The antibody Fv studied here covers a patch of helices and loops on a fungal glutathione peroxidase, where two tyrosines and a proline lie among charged side chains.

Target sequence: MSAAKIVEDVIKANVIAVFSKSYCPYCTRVKKALPSLNQSSIKILELDEMSNGSELQNSLAEKTGQRSVPNIFINGTHVGGCDDFFAKQKSGEIEKLLKQ

Starting antibody: VH: QVQLQQSGPRLVRPSQTLSLTCAISGDSISSSSVVWSWIRQSPSRGLEWLGRTMGISEFKNEYAVSVKSRITVNPDTSRNQFTLQLNSVTPEDTALYYCARYTFNDVGAYFDYWGQGTLVTVSS VL: QSALTQPASVSGSPGQSITISCTGTSSDDRLVTRATWYQQHPDKAPKVLLYYASTRPSGVSSRFSGSKSGNTASLTISGLQAEDQADYHCSSDDDIGAWVFGGGTKLTVL

The two are predicted to dock like this:
């Protein structure tokens, strides 16, 4: 299965999808905030722990223009990285995306 | 070239606050690919990570459980520096204190630049 | 108390190879997957040798190599030299964003 297909499937199957690296402090900060959103459908992929992680990261860059982690999607919509997530949480946009 | 220059007192009395400063040159405290930490070293406990800041005041810092109730790390973007405050010190806080930069890339992460170290003695 | 356990000391002769172990003491075997190794000479700050178990940053001699098997990360120093006499620390991050260090290993070159 191609990396692009895997990325699309993960995004589609989950309310919240986070593409992450286990050693990244900004990824950890986002992951610690996720429980407060009260969603049961959260998928986190630790790309550094996956054999195809590099291919998935390349596919994410092609899809979104963002290579950096965390790379966050809510109900299929690209949220962005750590800074984007918290800015959109403050503005209320995360709540709107979750109600889709 | 990144350099971390430490300053602060070398002697602190028990029950008082230990305060150290780490000044950054060759990089910005707000750099998005790094994290700024305090680490101390003593013969009995070895190297011990204390806490970190991402250089953005809106982001919550992280602290080691052992000191979480007593520690604050403060970024100062205007002076390109960050500080350590450790309240209510005891002689067990006697150690060599380092500031350090944590860098991360597509492969992994590590502390790549360290300050010169400050030996702090807590004694009456 | 450390989640990472190292031998207190190791020794070797010039030209030989030595290995320093770093064993996770928690049930989370991921702790040693991201093991990082630092060399520290007296009165100096630590300097990174390896990260993510086996990756060398630019400028680190290929005499330093790393591996992981099960719950143990290993640093191997080949062609041991007098200047390799130092303290060696393993470290890693935990799943909650903290960093941990092993107790350190003093290497003596005889």
């Amino acid at each position: 299965m191609s990396a692009a297909k895997i990325v699309e499937d993960v995004i589609k199957a989950n309310v919240i999808a986070v593409f992450s690296k286990s050693y990244c402090p900004y990824c950890t900060r986002v992951k610690k905030a996720l429980p407060s959103l009260n969603q049961s459908s959260i998928k986190i992929l630790e790309l550094d722990e996956m054999s195809n992680g590099s291919e998935l990261q390349n596919s994410l860059a092609e899809k979104t223009g963002q290579r950096s982690v965390p790379n966050i999607f809510i109900n299929g919509t690209h949220v962005g990285g750590c800074d984007d997530f918290f800015a959109k949480q403050k503005s209320g946009e995360i709540e709107k995306l979750l109600k889709q | 070239q990144v350099q971390l220059q430490q300053s602060g007192p070398r002697l602190v009395r028990p029950s008082q606050t230990l305060s150290l400063t780490c000044a950054i040159s060759g990089d910005s405290i707000s750099s998005s690919s790094v994290v700024w930490s305090w680490i101390r070293q003593s013969p009995s406990r070895g190297l011990e990570w204390l806490g970190r800041t991402m250089g953005i005041s809106e982001f919550k810092n992280e602290y080691a459980v052992s000191v979480k109730s007593r520690i604050t790390v403060n970024p100062d973007t205007s002076r390109n520096q960050f500080t350590l405050q450790l309240n209510s010190v005891t002689p067990e806080d006697t150690a060599l204190y380092y500031c350090a930069r944590y860098t991360f890339n597509d492969v992994g992460a590590y502390f790549d630049y360290w300050g010169q170290g400050t030996l702090v003695t807590v004694s009456s | 108390q450390s989640a990472l356990t190292q031998p207190a000391s190791v020794s070797g002769s010039p030209g030989q190879s030595i290995t320093i172990s770093c064993t996770g003491t928690s049930s989370d075997d991921r702790l040693v997957t991201r093991a990082t190794w630092y060399q520290q000479h007296p009165d100096k700050a630590p300097k990174v040798l390896l990260y993510y178990a086996s990756t060398r940053p630019s400028g680190v001699s290929s005499r330093f190599s790393g591996s992981k098997s099960g719950n143990t990360a290993s640093l191997t120093i080949s062609g041991l030299q007098a200047e390799d006499q130092a303290d060696y620390h393993c470290s890693s991050d935990d799943d909650i964003g903290a960093w941990v260090f092993g107790g350190g290993t003093k290497l003596t070159v005889l």

All structures and changes in binding come from computation, with none observed experimentally. Numbering runs sequentially along each chain. Antibody residues are marked heavy or light, and all others belong to the target. Each mutant is built on, and compared with, the best design so far, called the template.

## Light 93

What comes of valine in place of light Asp93, a CDR-L3 residue that grazes Ser22 and Tyr23?

Predicted affinity is far lower, and the template stays. No reliable pose emerges, and the aspartate's faint contacts do not explain the loss.

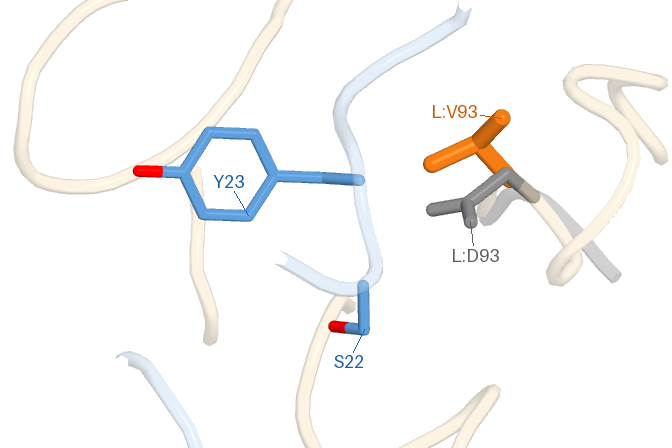
Valine (orange) in place of light Asp93 (gray), overlaid on the template's pose beside target Ser22 and Tyr23 (blue). These views use one predicted model apiece and draw its polar contacts as dashes; a bond that most other predictions lack is treated as absent in the text.

## Heavy 59 and 108

Heavy Phe59 in CDR-H2 rests against Tyr26, Arg29, Cys82, Asp83 and Phe86, while heavy Gly108 in CDR-H3 brushes Tyr23. How does proline fare in place of the first, with tyrosine in place of the second?

The modelled interaction gets much weaker, with no dependable pose. Lost aromatic packing or crowding near Tyr23 could be responsible.

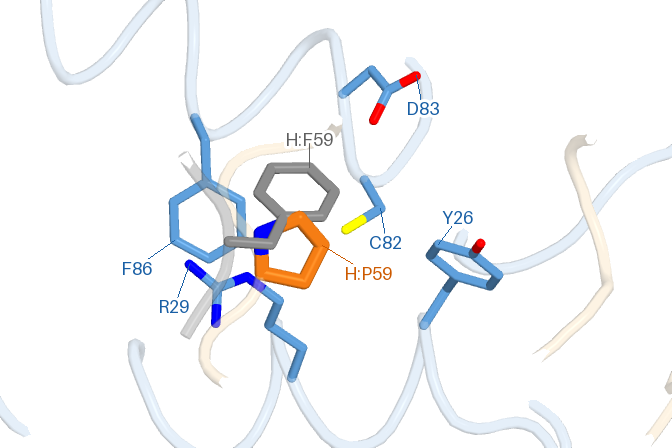
Proline in place of heavy Phe59, overlaid on the template's pose with target Tyr26, Arg29, Cys82, Asp83 and Phe86.

## Light 30 and 52

Light Arg30 in CDR-L1 forms a salt bridge with Glu49. Light Tyr52 in CDR-L2 lies against Tyr23 and Asp48, hydrogen-bonding to the latter. What about lysine in place of this arginine and aspartate in place of this tyrosine?

The pair is expected to reduce affinity sharply. The antibody cannot be placed reliably, perhaps because the aspartate sacrifices a ring and faces acidic Asp48.

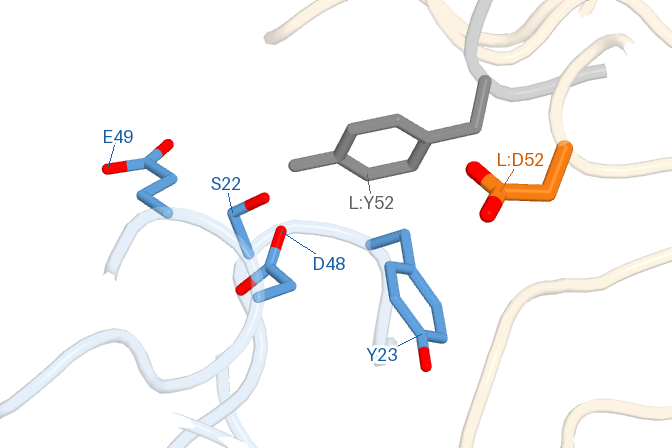
Aspartate in place of light Tyr52, with target Ser22, Tyr23, Asp48 and Glu49.

## Heavy 59 and 106

Heavy Asp106 in CDR-H3 makes salt bridges to Lys21 and Arg67 and a hydrogen bond to Gln57. What follows from glutamate in its place, plus tyrosine in place of heavy Phe59, whose ring reaches Asp83 and Phe86?

Predicted affinity is lower. The glutamate keeps both bridges but loses Gln57, and the tyrosine hydrogen-bonds to Asp83 but leaves Phe86. Two backbone hydrogen bonds vanish elsewhere, suggesting a disturbed fit.

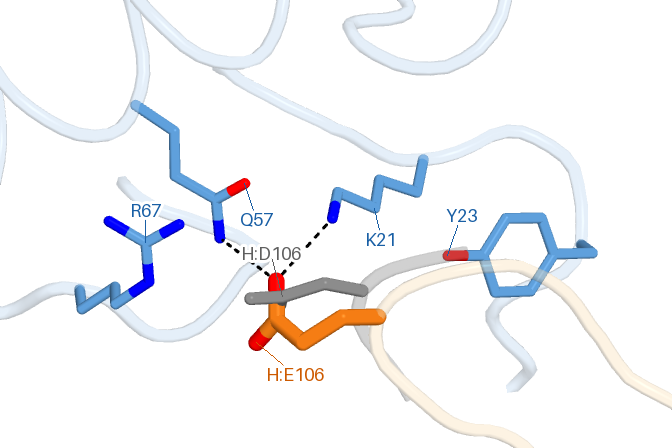
Glutamate in place of heavy Asp106, with target Lys21, Tyr23, Gln57 and Arg67.

## Heavy 55

What does histidine do in place of heavy Gly55, a CDR-H2 residue with no lasting target contact?

The modelled interaction gets stronger, and this mutant becomes the template. The histidine only skims Tyr26 and Asp83, but heavy Ile56 now meets Tyr26, Arg29 and Cys82, while heavy Phe59 leaves Arg29. The benefit probably comes from repositioning the loop.

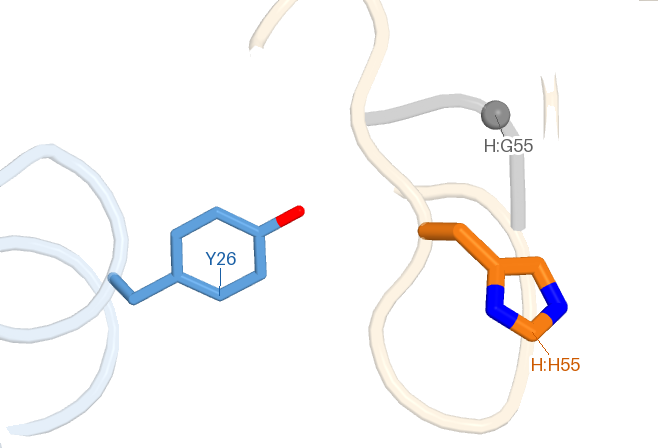
Histidine in place of heavy Gly55 near target Tyr26, with the previous antibody overlaid on the new pose.

## Heavy 104 and light 30

Heavy Phe104 in CDR-H3 covers Tyr23, Cys24, Pro25 and Tyr26, and light Arg30 now only grazes Glu49. How do histidine in place of the phenylalanine and glycine in place of the arginine perform?

Predicted affinity is much lower, and no credible pose is found. A smaller, more polar ring may suit this patch poorly, though the glycine could contribute.

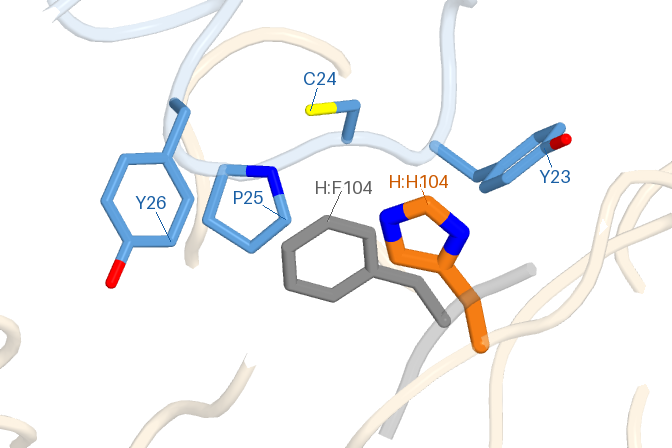
Histidine in place of heavy Phe104, overlaid on the template's pose with target Tyr23 through Tyr26.

## Heavy 57

Heavy Ser57 in CDR-H2 has a backbone hydrogen bond with Asp83. What happens with isoleucine in its place?

This swap is expected to enhance affinity and is carried forward. The bond gives way to packing against Asp83, Phe86 and Ala87, so covering this helix seems worth more than the polar contact.

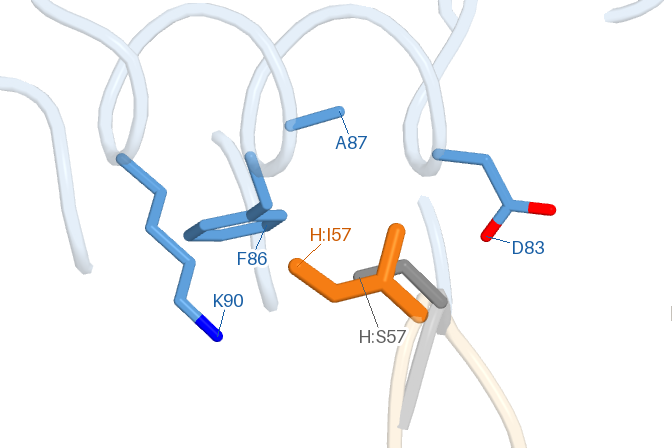
Isoleucine in place of heavy Ser57, with target Asp83, Phe86, Ala87 and Lys90.

## Heavy 31 and 105

Heavy Ser31 in CDR-H1 brushes Tyr26, and heavy Asn105 in CDR-H3 shares a backbone hydrogen bond with Tyr23. What if isoleucine stands in place of each?

The modelled interaction gets far weaker. Without a trustworthy pose the cause is unclear, although either branched side chain might distort its loop.

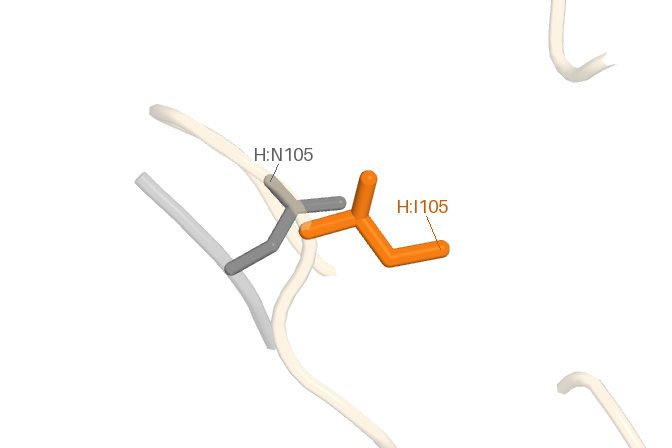
Isoleucine in place of heavy Asn105, overlaid on the template's pose, with no target residue near enough to draw.

## Heavy 60 and light 93

Heavy Lys60 in CDR-H2 leans on Arg29, while light Asp93 just reaches Ser22. What results from valine in place of both?

Predicted affinity is higher, and both swaps join the template. Heavy Val60 still meets Arg29, plausibly with less charge repulsion, and light Val93 settles against Tyr23. Since the same light swap fared badly alone in the starting antibody, its effect apparently depends on the surrounding sequence.

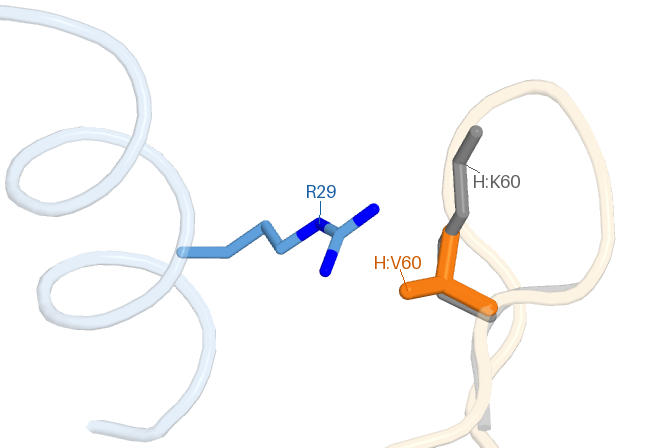
Valine in place of heavy Lys60, beside target Arg29.

## Heavy 57 and 105

Consider alanine in place of heavy Ile57, which covers Asp83, Phe86 and Ala87, and aspartate in place of heavy Asn105, which bonds to Tyr23. Where does this mutant rank?

It is expected to reduce affinity. The aspartate preserves the backbone bond, but the alanine trades its packing for a backbone bond to Asp83. Heavy Ile56 also loses Phe86, and light Arg34 loses Tyr23. Reduced packing is a likely cause, though the new charge may matter.

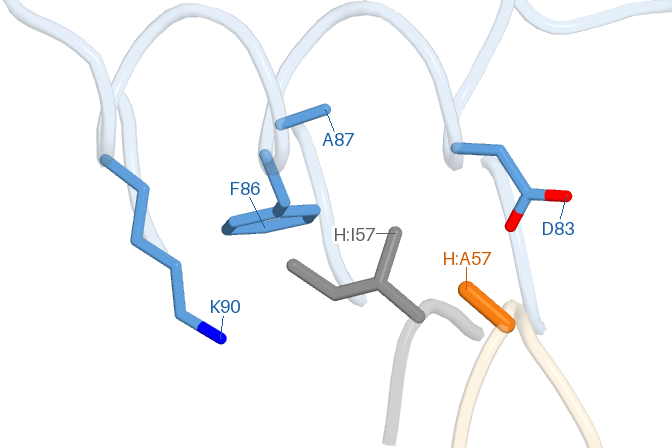
Alanine in place of heavy Ile57, with target Asp83, Phe86, Ala87 and Lys90.

## Heavy 104 and light 52

Heavy Phe104 spans Tyr23 through Tyr26, and light Tyr52 engages Tyr23 and Asp48. What is the effect of arginine in place of the former and aspartate in place of the latter?

Predicted affinity is far lower, and the pose is uncertain. Two rings around Tyr23 become charged groups, which probably pack poorly there.

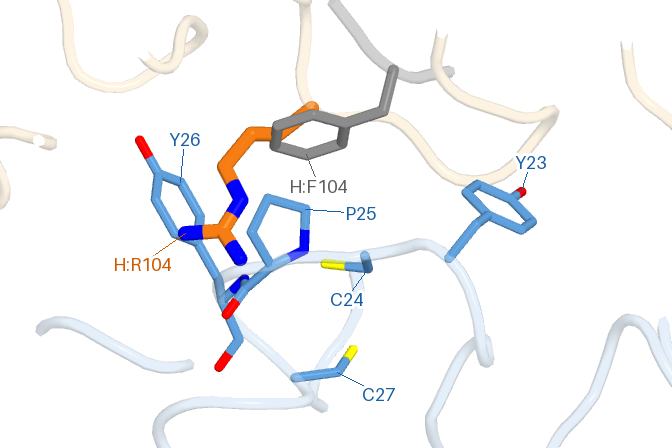
Arginine in place of heavy Phe104, overlaid on the template's pose with target Tyr23 through Cys27.

## Heavy 56 and light 97

Heavy Ile56 in CDR-H2 contacts Tyr26, Arg29, Cys82, Asp83 and Phe86. How does leucine do in its place, alongside aspartate in place of light Gly97, a CDR-L3 residue skimming Thr28?

The modelled interaction gets weaker. The leucine misses Asp83 and Phe86, and the aspartate finds no stable partner. Isoleucine's branching may fit better, but neither swap is tested alone.

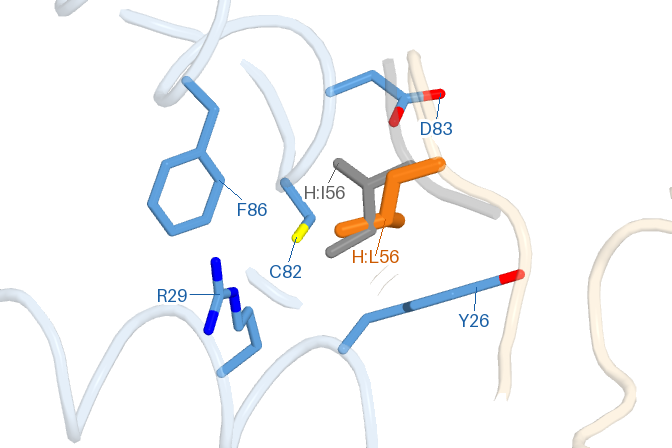
Leucine in place of heavy Ile56, with target Tyr26, Arg29, Cys82, Asp83 and Phe86.

## Heavy 61 and light 93

Heavy Asn61 in CDR-H2 lacks a regular target contact, while light Val93 touches Tyr23. What about alanine in place of the asparagine and methionine in place of the valine?

Predicted affinity is about the same, so the template stands. The methionine adds Pro25, the alanine grazes Arg29, and heavy Tyr102 bonds to the backbone of Tyr23. Losing the salt bridge from heavy Glu62 to Lys32 may offset these gains.

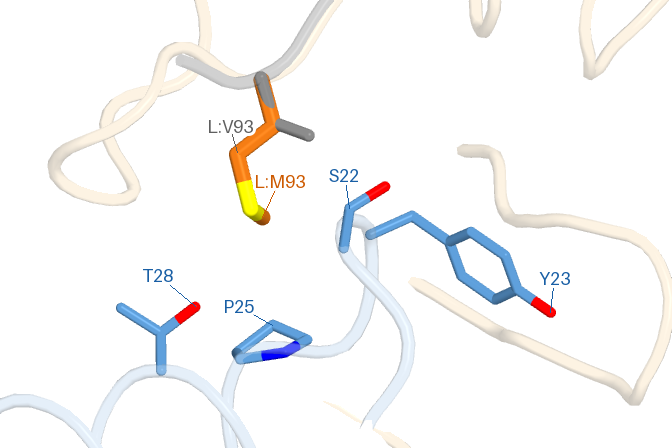
Methionine in place of light Val93, with target Ser22, Tyr23, Pro25 and Thr28.

## Heavy 102 and light 96

Heavy Tyr102 in CDR-H3 sits against Pro25, and light Ile96 in CDR-L3 has a backbone hydrogen bond with Lys32. What do leucine in place of the tyrosine and aspartate in place of the isoleucine bring?

The modelled interaction gets stronger, and both are kept. The leucine scarcely reaches Pro25, while the aspartate retains the bond and also lies against Lys32. Heavy Val60 leaves Arg29, and heavy Arg52 is no longer close to Lys32. A better charge balance around that lysine may explain the gain.

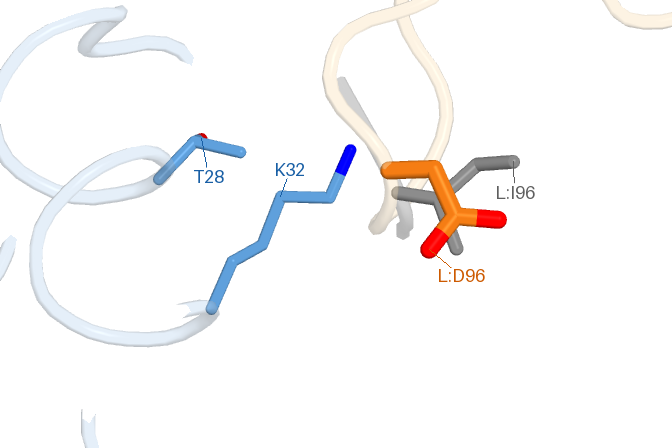
Aspartate in place of light Ile96, with target Thr28 and Lys32.

## Heavy 33 and 57

Heavy Ser33 in CDR-H1 has a backbone hydrogen bond with Tyr26, and heavy Ile57 covers Asp83, Phe86 and Ala87. How does asparagine in place of the serine fare with leucine in place of the isoleucine?

Predicted affinity is essentially unchanged, and neither is adopted. Both positions keep their contacts, with small packing shifts nearby, suggesting that either hydrophobic side chain can cover this helix.

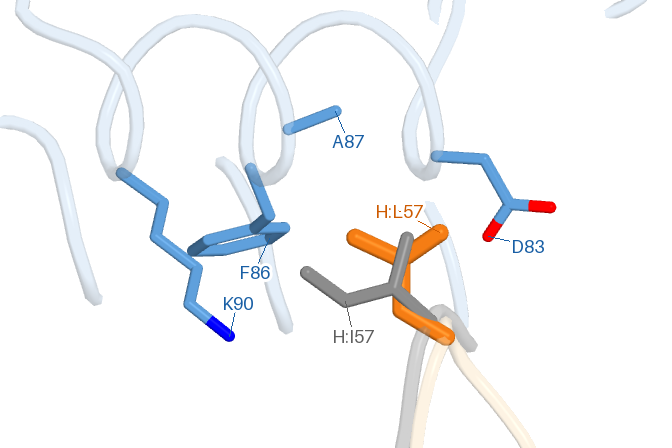
Leucine in place of heavy Ile57, with target Asp83, Phe86, Ala87 and Lys90.

## What the predictions favor

The best design carries heavy His55, Ile57, Val60 and Leu102 with light Val93 and Asp96. Its modelled interface is confident, and its predicted affinity is far higher than the starting antibody's.

Best design: VH: QVQLQQSGPRLVRPSQTLSLTCAISGDSISSSSVVWSWIRQSPSRGLEWLGRTMHIIEFVNEYAVSVKSRITVNPDTSRNQFTLQLNSVTPEDTALYYCARLTFNDVGAYFDYWGQGTLVTVSS VL: QSALTQPASVSGSPGQSITISCTGTSSDDRLVTRATWYQQHPDKAPKVLLYYASTRPSGVSSRFSGSKSGNTASLTISGLQAEDQADYHCSSVDDDGAWVFGGGTKLTVL

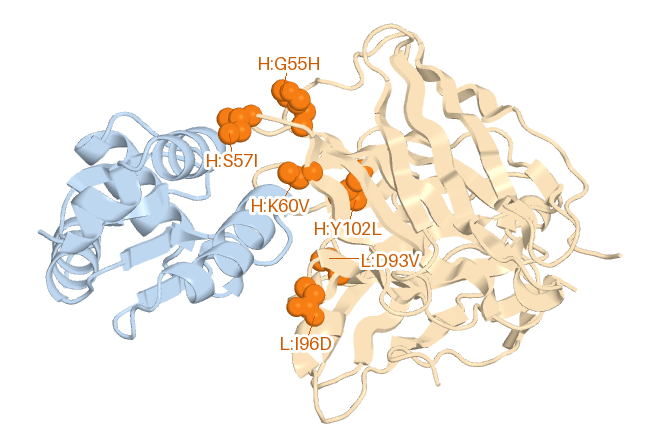
The whole final complex, with the target pale blue, the antibody pale orange and side chains that differ from the start as orange spheres.

The predictions favor aromatic rings at heavy 104, over Tyr23 through Tyr26, and at light 52, against Tyr23 and Asp48. In CDR-H2 they favor histidine at heavy 55, isoleucine at heavy 56, and isoleucine or leucine at heavy 57 to cover the helix bearing Phe86. Complementary charges surround this packing: heavy Asp106 meets Lys21 and Arg67, heavy Glu62 and light Asp96 face Lys32, and light Arg30 and light Arg34 pair with Glu49.

The swaps to avoid, judging from mutants with paired changes, are polar or charged replacements for those two rings, proline at heavy 59 with bulk at heavy 108, isoleucines at heavy 31 and 105, a longer acid at heavy 106, and a small side chain at heavy 57.